An asparagine on a helix of the target, with two leucines about a turn away, offers a nanobody hydrogen bonds and a greasy surface side by side. The target is a branched-chain amino acid aminotransferase from an unclassified Candidatus Arthromitus, or possibly one domain of it.

Target sequence: MEMEFKFKKFLFNGELISETEFKDYYEYHKKNVYEVIRIINSKILFLNDHISRLSNSILLMYGNKINLDDLIPNIEKVIQENEIFNGNIKIEFIFKDDKVNIYIYPISFYYPDTRFGVTSVTLNIERDNPYIKSYNYSLKKKMEKSIEDNGVYEVLLVNKDGLITEGSRSNIYFIKDDSFFTAPIHMVLNGVTRINVNKIIRNLGFNLFENAVHVDDIDKFDACFLTSTSSNVLSINRINDIQINSSENKYLNMVSSSFEKYLKKI

Starting nanobody: EVQLVESGGGLVQPGGSLRLSCAASGYTFSEYAMGWYRQAPGKGREFVAAIFPGGGTNYADSVKGRFTISRDNSKNTVYLQMNSLRAEDTAVYYCAAIGIGGSLETYWGQGTQVTVSS

Predicted complex (target, then binder):
Amino acid sequence: MEMEFKFKKFLFNGELISETEFKDYYEYHKKNVYEVIRIINSKILFLNDHISRLSNSILLMYGNKINLDDLIPNIEKVIQENEIFNGNIKIEFIFKDDKVNIYIYPISFYYPDTRFGVTSVTLNIERDNPYIKSYNYSLKKKMEKSIEDNGVYEVLLVNKDGLITEGSRSNIYFIKDDSFFTAPIHMVLNGVTRINVNKIIRNLGFNLFENAVHVDDIDKFDACFLTSTSSNVLSINRINDIQINSSENKYLNMVSSSFEKYLKKI
Amino acid sequence: EVQLVESGGGLVQPGGSLRLSCAASGYTFSEYAMGWYRQAPGKGREFVAAIFPGGGTNYADSVKGRFTISRDNSKNTVYLQMNSLRAEDTAVYYCAAIGIGGSLETYWGQGTQVTVSS
Repeated sequence: MEMEFKFKKFLFNGELISETEFKDYYEYHKKNVYEVIRIINSKILFLNDHISRLSNSILLMYGNKINLDDLIPNIEKVIQENEIFNGNIKIEFIFKDDKVNIYIYPISFYYPDTRFGVTSVTLNIERDNPYIKSYNYSLKKKMEKSIEDNGVYEVLLVNKDGLITEGSRSNIYFIKDDSFFTAPIHMVLNGVTRINVNKIIRNLGFNLFENAVHVDDIDKFDACFLTSTSSNVLSINRINDIQINSSENKYLNMVSSSFEKYLKKI
Repeated sequence: EVQLVESGGGLVQPGGSLRLSCAASGYTFSEYAMGWYRQAPGKGREFVAAIFPGGGTNYADSVKGRFTISRDNSKNTVYLQMNSLRAEDTAVYYCAAIGIGGSLETYWGQGTQVTVSS
């Protein structure tokens, strides 16, 4: 497990526990759903969207056996007990033997500067259940190895038809002229940031097409960017050997600026 | 607004089969996953099966291999084929439309009774 133990306490089934006991309480299982939420100025970004998606994920995979009434107060306890001003919290429901264990704990995360583009490579992988945010250690290690081996920021997943679907932990967009393209919802996890960026794109008056971009067509687009809880709107300046002047694209910058303006109003 | 009407419930002997239908209206197909849930007397509502816009499915362990969820887009109908029924499958079965797109809303049908008894 890749977790940095720099926090004071975590929540286990509603009970605050010292971080020193985390490995004694934590037990991964493949039947899980999770959310990563961002805290900005001690406030929860997109709280309702995250809670709704988590609730829907539980409902679709495991039913509604879980009382969620205490979830928000419990998140707030973790923020308070760990004195989180800016950071990320992971909420994890782990299902084993007809029991559920609920973990809420801070995680370390790198927040890249959105003014500079990042690099990426493609990777031929299809997720089994792209609609549900579920942690898979072996898949994550494969994607992380590709990132490390190629010295890039992100990998872009490509399905059997050659279509770019999503990043390892992000959604992806392409821009041609003033039109935006992103994979249809049935191919990807509908990221909370994606939901809100789509609203911004439409409110700015741009066309947004739910059409995946083929790997052979990358050089036909003017710009490319990622959306995620951690990176907001992040320009990609290279995919494989193809350079893209994404950080200079005016339509990308308009969307990025509008998103940053929304963040300041929190 | 999404509306859901279940049908096809009834009384069946152990080992028998039933096919439940859920007629859906007022929804954009790509915005929702469809699910079947059940509630037995004295128990909470539990997950049975789900089908996603791309055709992917998920099943509760207790029904895998016996139940099949499917969708007919031309009729706006979701089905649950239930085979090898057991007494433990007795419940009110509910259809749900669960938002996965721009909407995160969940809508429920009124339910249909399935009784497995000799």

Numbering runs sequentially along each chain and follows no antibody scheme. The structures, and the verdicts on whether binding improves, worsens or holds, all come from computation rather than experiment.

That asparagine is the target's Asn56. In the starting model it hydrogen-bonds to the nanobody's CDR3, while the target's Leu59 and Leu60 meet both loop and framework residues. Target loops carrying Tyr131 and Asn190 reach CDR2 and CDR3, respectively. Each step makes a change to the nanobody and compares the result with the reference, the best design so far.

## Step 1: Pro53 in CDR2

What does Pro53→Thr do? The change is predicted to be neutral. Proline only grazes the target's His186, and threonine brushes His186 and Tyr131 just as lightly. The swap frees the backbone and adds a hydroxyl, but neither side chain has much hold on the target here, which may be why it matters little. Proline stays.

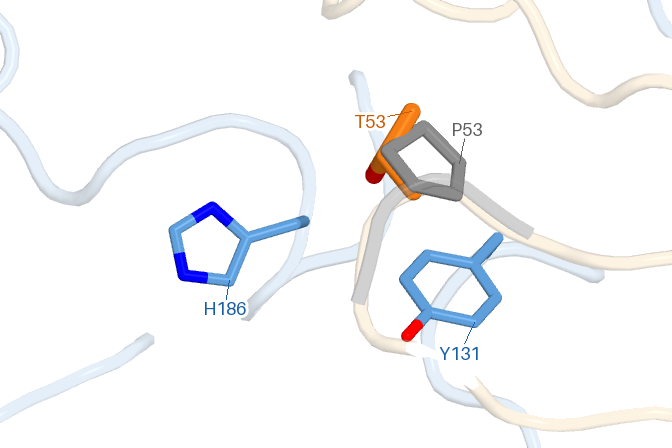
Pro53→Thr beside the target's Tyr131 and His186, with the old side chain in gray, the new one in orange and target residues in blue. In every panel, a dashed line is a polar contact in that particular model; a bond that most other predictions lack is treated as absent in the text.

## Step 2: Gly99 in CDR3

How does the design fare with Gly99→Glu? It scores below the reference. Glycine hydrogen-bonds to the target's Asn56 through its backbone, whereas glutamate hardly reaches that residue.

The effects spread. The nanobody's Pro53 and Ile100 gain packing on the target's His186 and Ile185, respectively, but its Gly101 loses a backbone hydrogen bond to Asn190 and its Leu104 comes away from Asp49. Making room for a side chain probably shifts the loop. Glycine is kept.

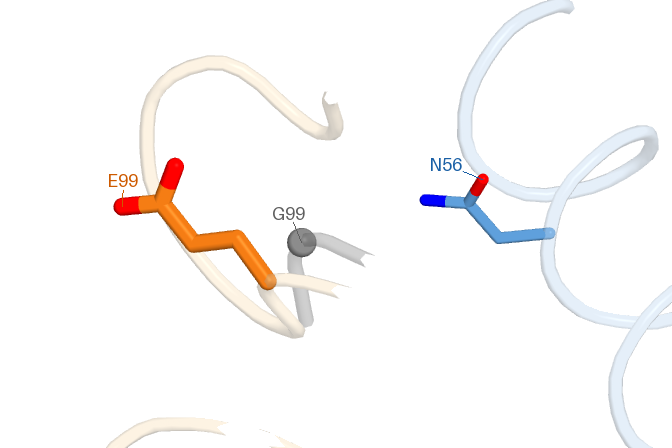
Gly99→Glu next to the target's Asn56.

## Step 3: Phe52 in CDR2

And Phe52→Leu? This is expected to reduce affinity. The phenylalanine ring lies against the target's Leu60, Tyr131 and Ile132, joining the helix to a neighboring loop. Leucine retains only Tyr131, and new packing between the nanobody's Ile100 and the target's Ile185 does not make up the difference. Leucine is hydrophobic too, but seems to lack the breadth to span this patch. The ring remains.

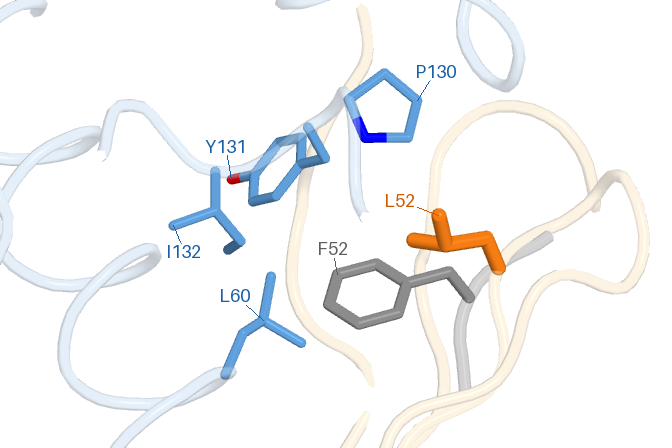
Phe52→Leu among the target's Leu60, Pro130, Tyr131 and Ile132.

## Step 4: Ile98 in CDR3

What comes of Ile98→Val? It is predicted to be beneficial. Both residues pack against the target's Asn56, Leu59 and Leu60, so the contacts alone do not explain the gain. Valine keeps isoleucine's branched, nonpolar character with one carbon fewer, and may simply sit more comfortably against the helix. The Val98 design becomes the reference.

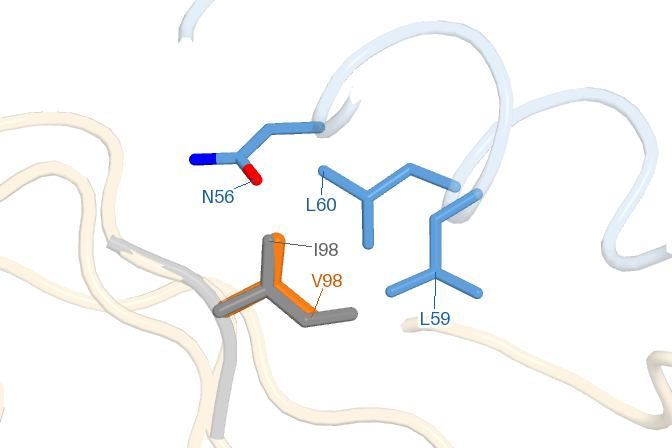
Ile98→Val against the target's Asn56, Leu59 and Leu60.

## Step 5: Leu104 in CDR3

Does Leu104→Ser make a difference? The design scores level with the reference. Leucine rests on the target's Asp49 and Ser52, and its backbone hydrogen-bonds to Asn56. Serine gives all that up for a glancing touch on Asn56.

The lost contacts would suggest a cost, yet none shows. Perhaps leucine gains little from covering such polar residues. With no advantage to serine, leucine stays.

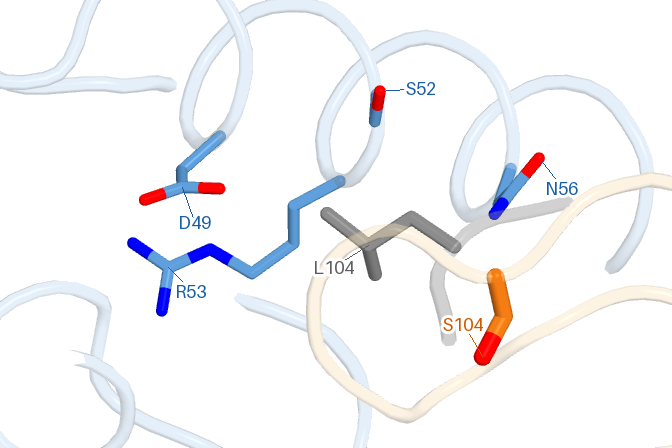
Leu104→Ser near the target's Asp49, Ser52, Arg53 and Asn56.

## Step 6: Ile100 in CDR3

Where does Ile100→Thr leave the design? The predicted effect is neutral. In the current reference, isoleucine packs on the target's Tyr131 and makes a backbone hydrogen bond to Asn190. Threonine, also branched but smaller and polar, only skims Leu60 and Asn190. The thinner contacts do not account for the even result, and the change is not adopted.

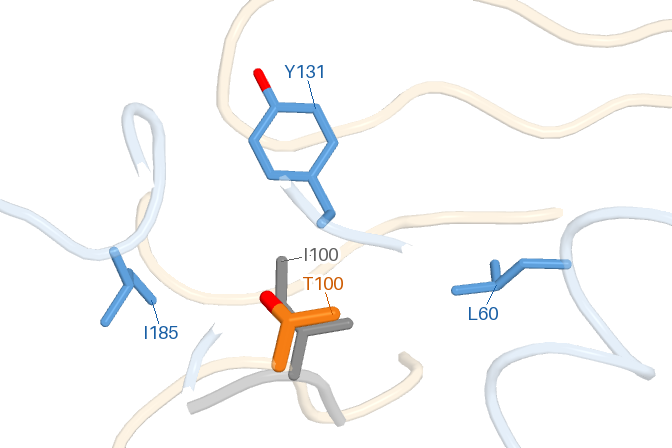
Ile100→Thr with the target's Leu60, Tyr131 and Ile185.

## Step 7: Leu104 in CDR3

What about Leu104→His? This too is predicted to be neutral. Histidine keeps the packing on the target's Ser52 and the backbone hydrogen bond to Asn56, while letting go of Asp49. A nonpolar chain, a small hydroxyl-bearing residue and a polar ring have now performed alike, suggesting that this part of the helix asks little of the side chain. The reference keeps leucine.

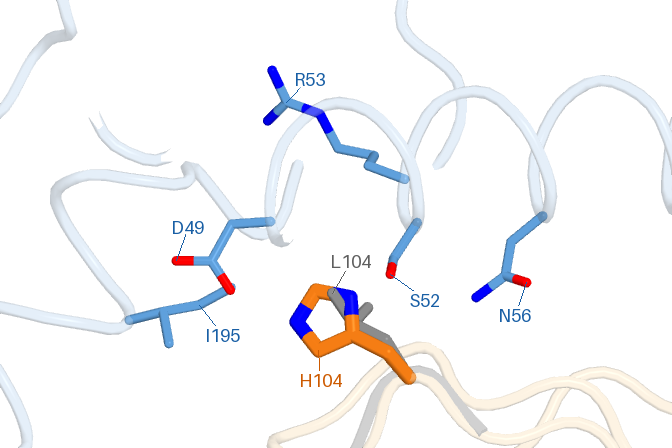
Leu104→His near the target's Asp49, Ser52, Arg53, Asn56 and Ile195.

## Step 8: Val98 in CDR3

How does Val98→Gln compare? It scores far below the reference. Valine nestles against the target's Asn56, Leu59 and Leu60, but with glutamine the complex cannot be modelled reliably, so there are no new contacts to interpret.

Glutamine is longer and ends in an amide that needs hydrogen-bond partners, which leucine side chains cannot supply. Taken with isoleucine and valine, the result suggests a tight spot suited to a compact, nonpolar residue. Valine is retained.

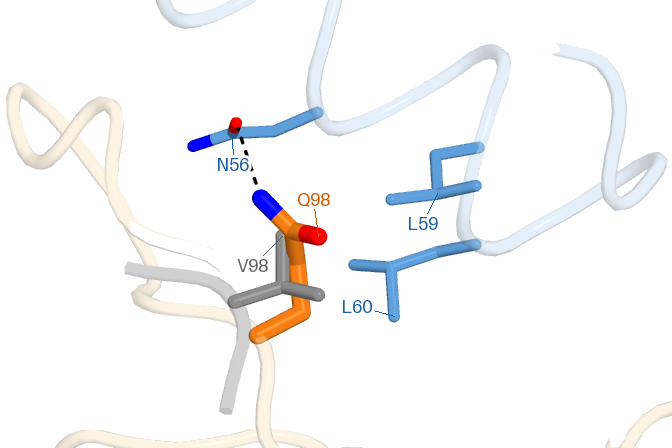
Val98→Gln at the target's Asn56, Leu59 and Leu60.

## Step 9: Gly99 in CDR3

What happens with Gly99→Thr? The change is predicted to be deleterious. Threonine preserves glycine's backbone hydrogen bond to the target's Asn56, but other backbone bonds disappear: from the nanobody's Gly101 to Asn190, and from its Leu104 to Asn56.

Glutamate also broke the Gly101 bond. Since such different side chains share that effect, the loop likely depends on glycine's small size or its freedom to adopt unusual backbone angles. Gly99 stays.

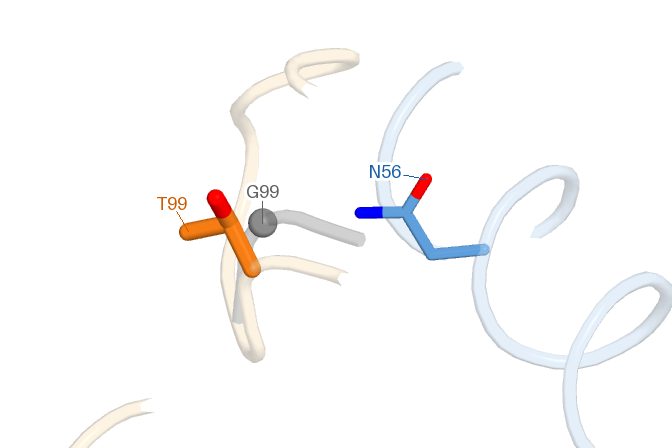
Gly99→Thr beside the target's Asn56.

## Step 10: Asn58 in CDR2

What is the effect of Asn58→Arg? It is expected to reduce affinity. In this reference, asparagine hydrogen-bonds to the backbone of the target's Leu60. Arginine bonds to the backbones of both Leu60 and Met61, and packs on Met61 as well.

The richer contacts leave the decline unexplained. One possibility is that pinning down a long, charged side chain, with no acidic partner, costs more than it returns. Asparagine is kept.

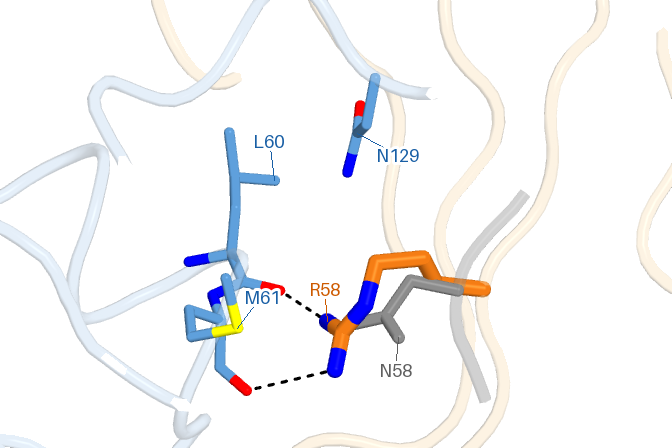
Asn58→Arg near the target's Leu60, Met61 and Asn129.

## Step 11: Gly101 in CDR3

How does Gly101→Arg turn out? The design scores below the reference. Arginine maintains glycine's backbone hydrogen bond to the target's Asn190, and adds packing on Ile185 and a salt bridge with Glu210.

Again, the contacts point the other way from the outcome. Surface salt bridges often contribute little because water competes for both charges, and replacing glycine may strain the loop. The change is dropped.

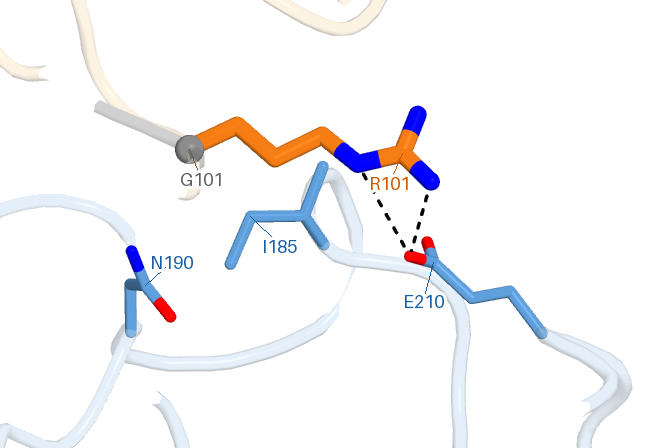
Gly101→Arg with the target's Ile185, Asn190 and Glu210.

## Step 12: Gly56 in CDR2

What does Gly56→Leu bring? It is expected to enhance affinity. The nanobody's Gly56 has no consistent contact with the target, whereas leucine reaches the loop residue Asn129 and packs against it.

Although asparagine is polar, its methylene group and the flat face of its amide can support a nonpolar neighbor. Leucine plausibly helps by extending the interface where glycine offered nothing. The new reference carries both Leu56 and Val98.

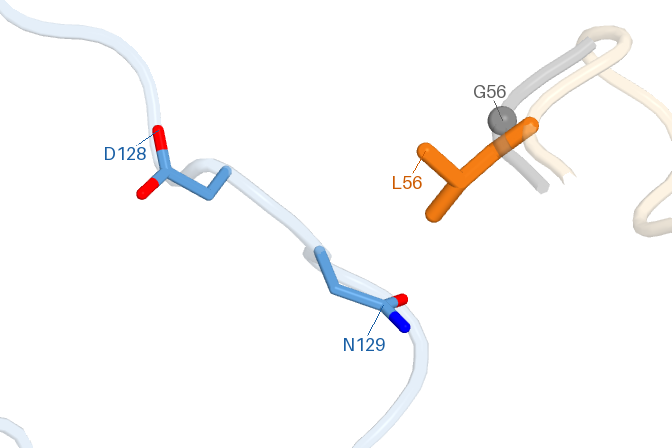
Gly56→Leu beside the target's Asp128 and Asn129.

## Step 13: Thr106 in CDR3

Does Thr106→Ser move the result? It is predicted to be neutral. Both residues hydrogen-bond to the target's Asn56. Serine keeps the hydroxyl and sheds only a methyl group, so the hydroxyl appears to be the working part. Threonine remains in the reference.

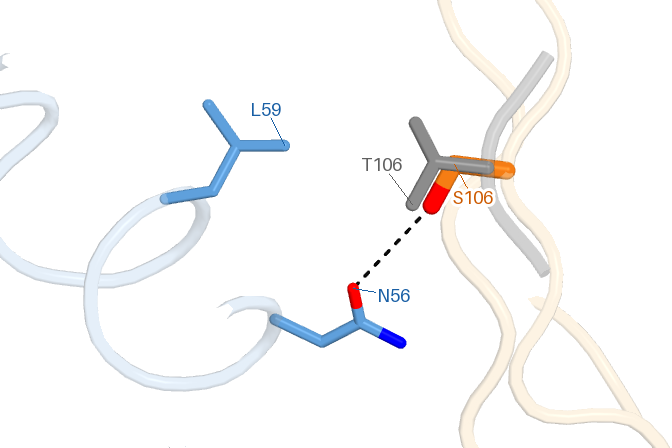
Thr106→Ser near the target's Asn56 and Leu59.

## Step 14: Ile100 in CDR3

What follows from Ile100→Leu? The design scores above the reference. Both isomers pack on the target's Tyr131, and leucine also makes the backbone hydrogen bond to Asn190, which isoleucine lacks in the current reference.

Isoleucine did make that bond in earlier models, so it is an uncertain explanation. Leucine branches farther from the backbone than either isoleucine or threonine, which performed alike, and that may let the loop settle more easily. Leu100 joins Leu56 and Val98 in the reference.

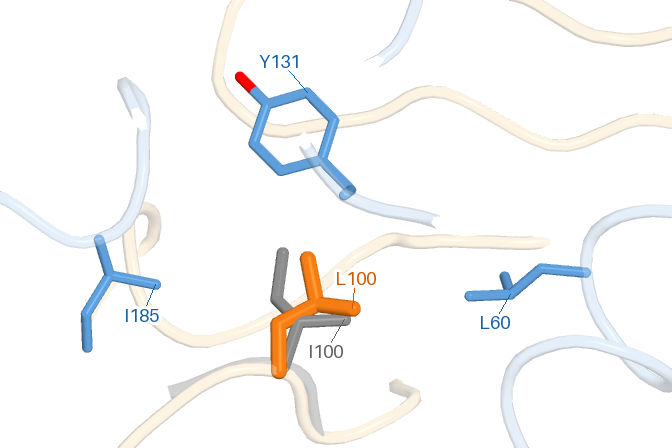
Ile100→Leu with the target's Leu60, Tyr131 and Ile185.

## Step 15: Phe52 in CDR2

How does the interface respond to Phe52→Tyr? The change is predicted to be deleterious. Phenylalanine now packs on the target's Leu60, Met61, Tyr131 and Ile132. Tyrosine gains a hydrogen bond to Asn129 but loses Met61 and Ile132. Elsewhere, the nanobody's Tyr37 picks up the target's Gly63, while its Asn58 loses both its hydrogen bond and its packing with Met61.

Accommodating the hydroxyl may displace the ring. Leucine also lost Ile132, so the patch seems to favor phenylalanine's particular shape, and Phe52 stays.

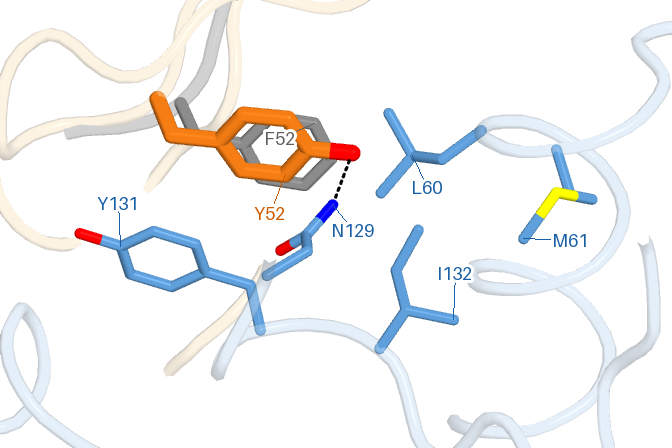
Phe52→Tyr among the target's Leu60, Met61, Asn129, Tyr131 and Ile132.

## What the predictions favor

The best design is Gly56→Leu/Ile98→Val/Ile100→Leu. It scores far above the starting nanobody, and its interface is modelled with confidence.

Final nanobody: EVQLVESGGGLVQPGGSLRLSCAASGYTFSEYAMGWYRQAPGKGREFVAAIFPGGLTNYADSVKGRFTISRDNSKNTVYLQMNSLRAEDTAVYYCAAVGLGGSLETYWGQGTQVTVSS

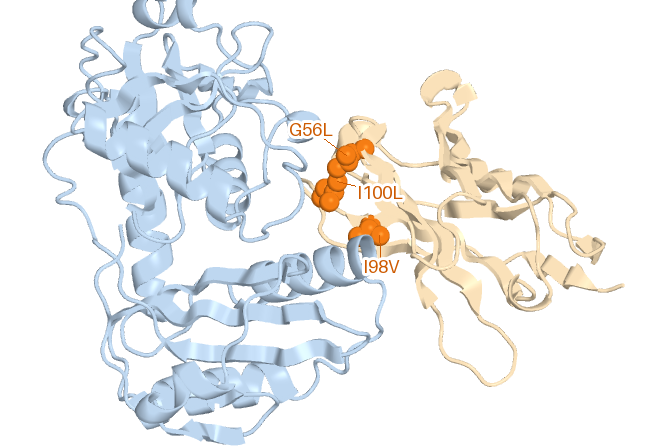
The whole final complex, with the target in pale blue, the nanobody in pale orange and the side chains that differ from the start as orange spheres.

The predictions favor close, nonpolar packing around the target's Leu59 and Leu60. That means a compact valine at nanobody position 98 and a phenylalanine at 52, bridging to the target's Tyr131 and Ile132. The nanobody's Ala33 and its framework residues Tyr37, Phe47 and Trp108 also cover these leucines, though none was varied. Toward the target's loops, leucine is preferred at nanobody positions 56 and 100, against Asn129 and Tyr131, respectively.

The polar contacts rely heavily on backbone atoms. The target's Asn56 bonds to the main chain of the nanobody's Gly99 and Leu104, and its Asn190 to that of Leu100 and Gly101. The models favor keeping both glycines, along with asparagine at 58 to meet the target's backbone at Leu60 and Met61. Serine and threonine serve equally at 106, and positions 53 and 104 tolerate the alternatives tried.

The nanobody changes to avoid, by these predictions, are glutamine at 98 above all, then glutamate or threonine at 99, leucine or tyrosine at 52, and arginine at 58 or 101, despite the extra contacts arginine makes.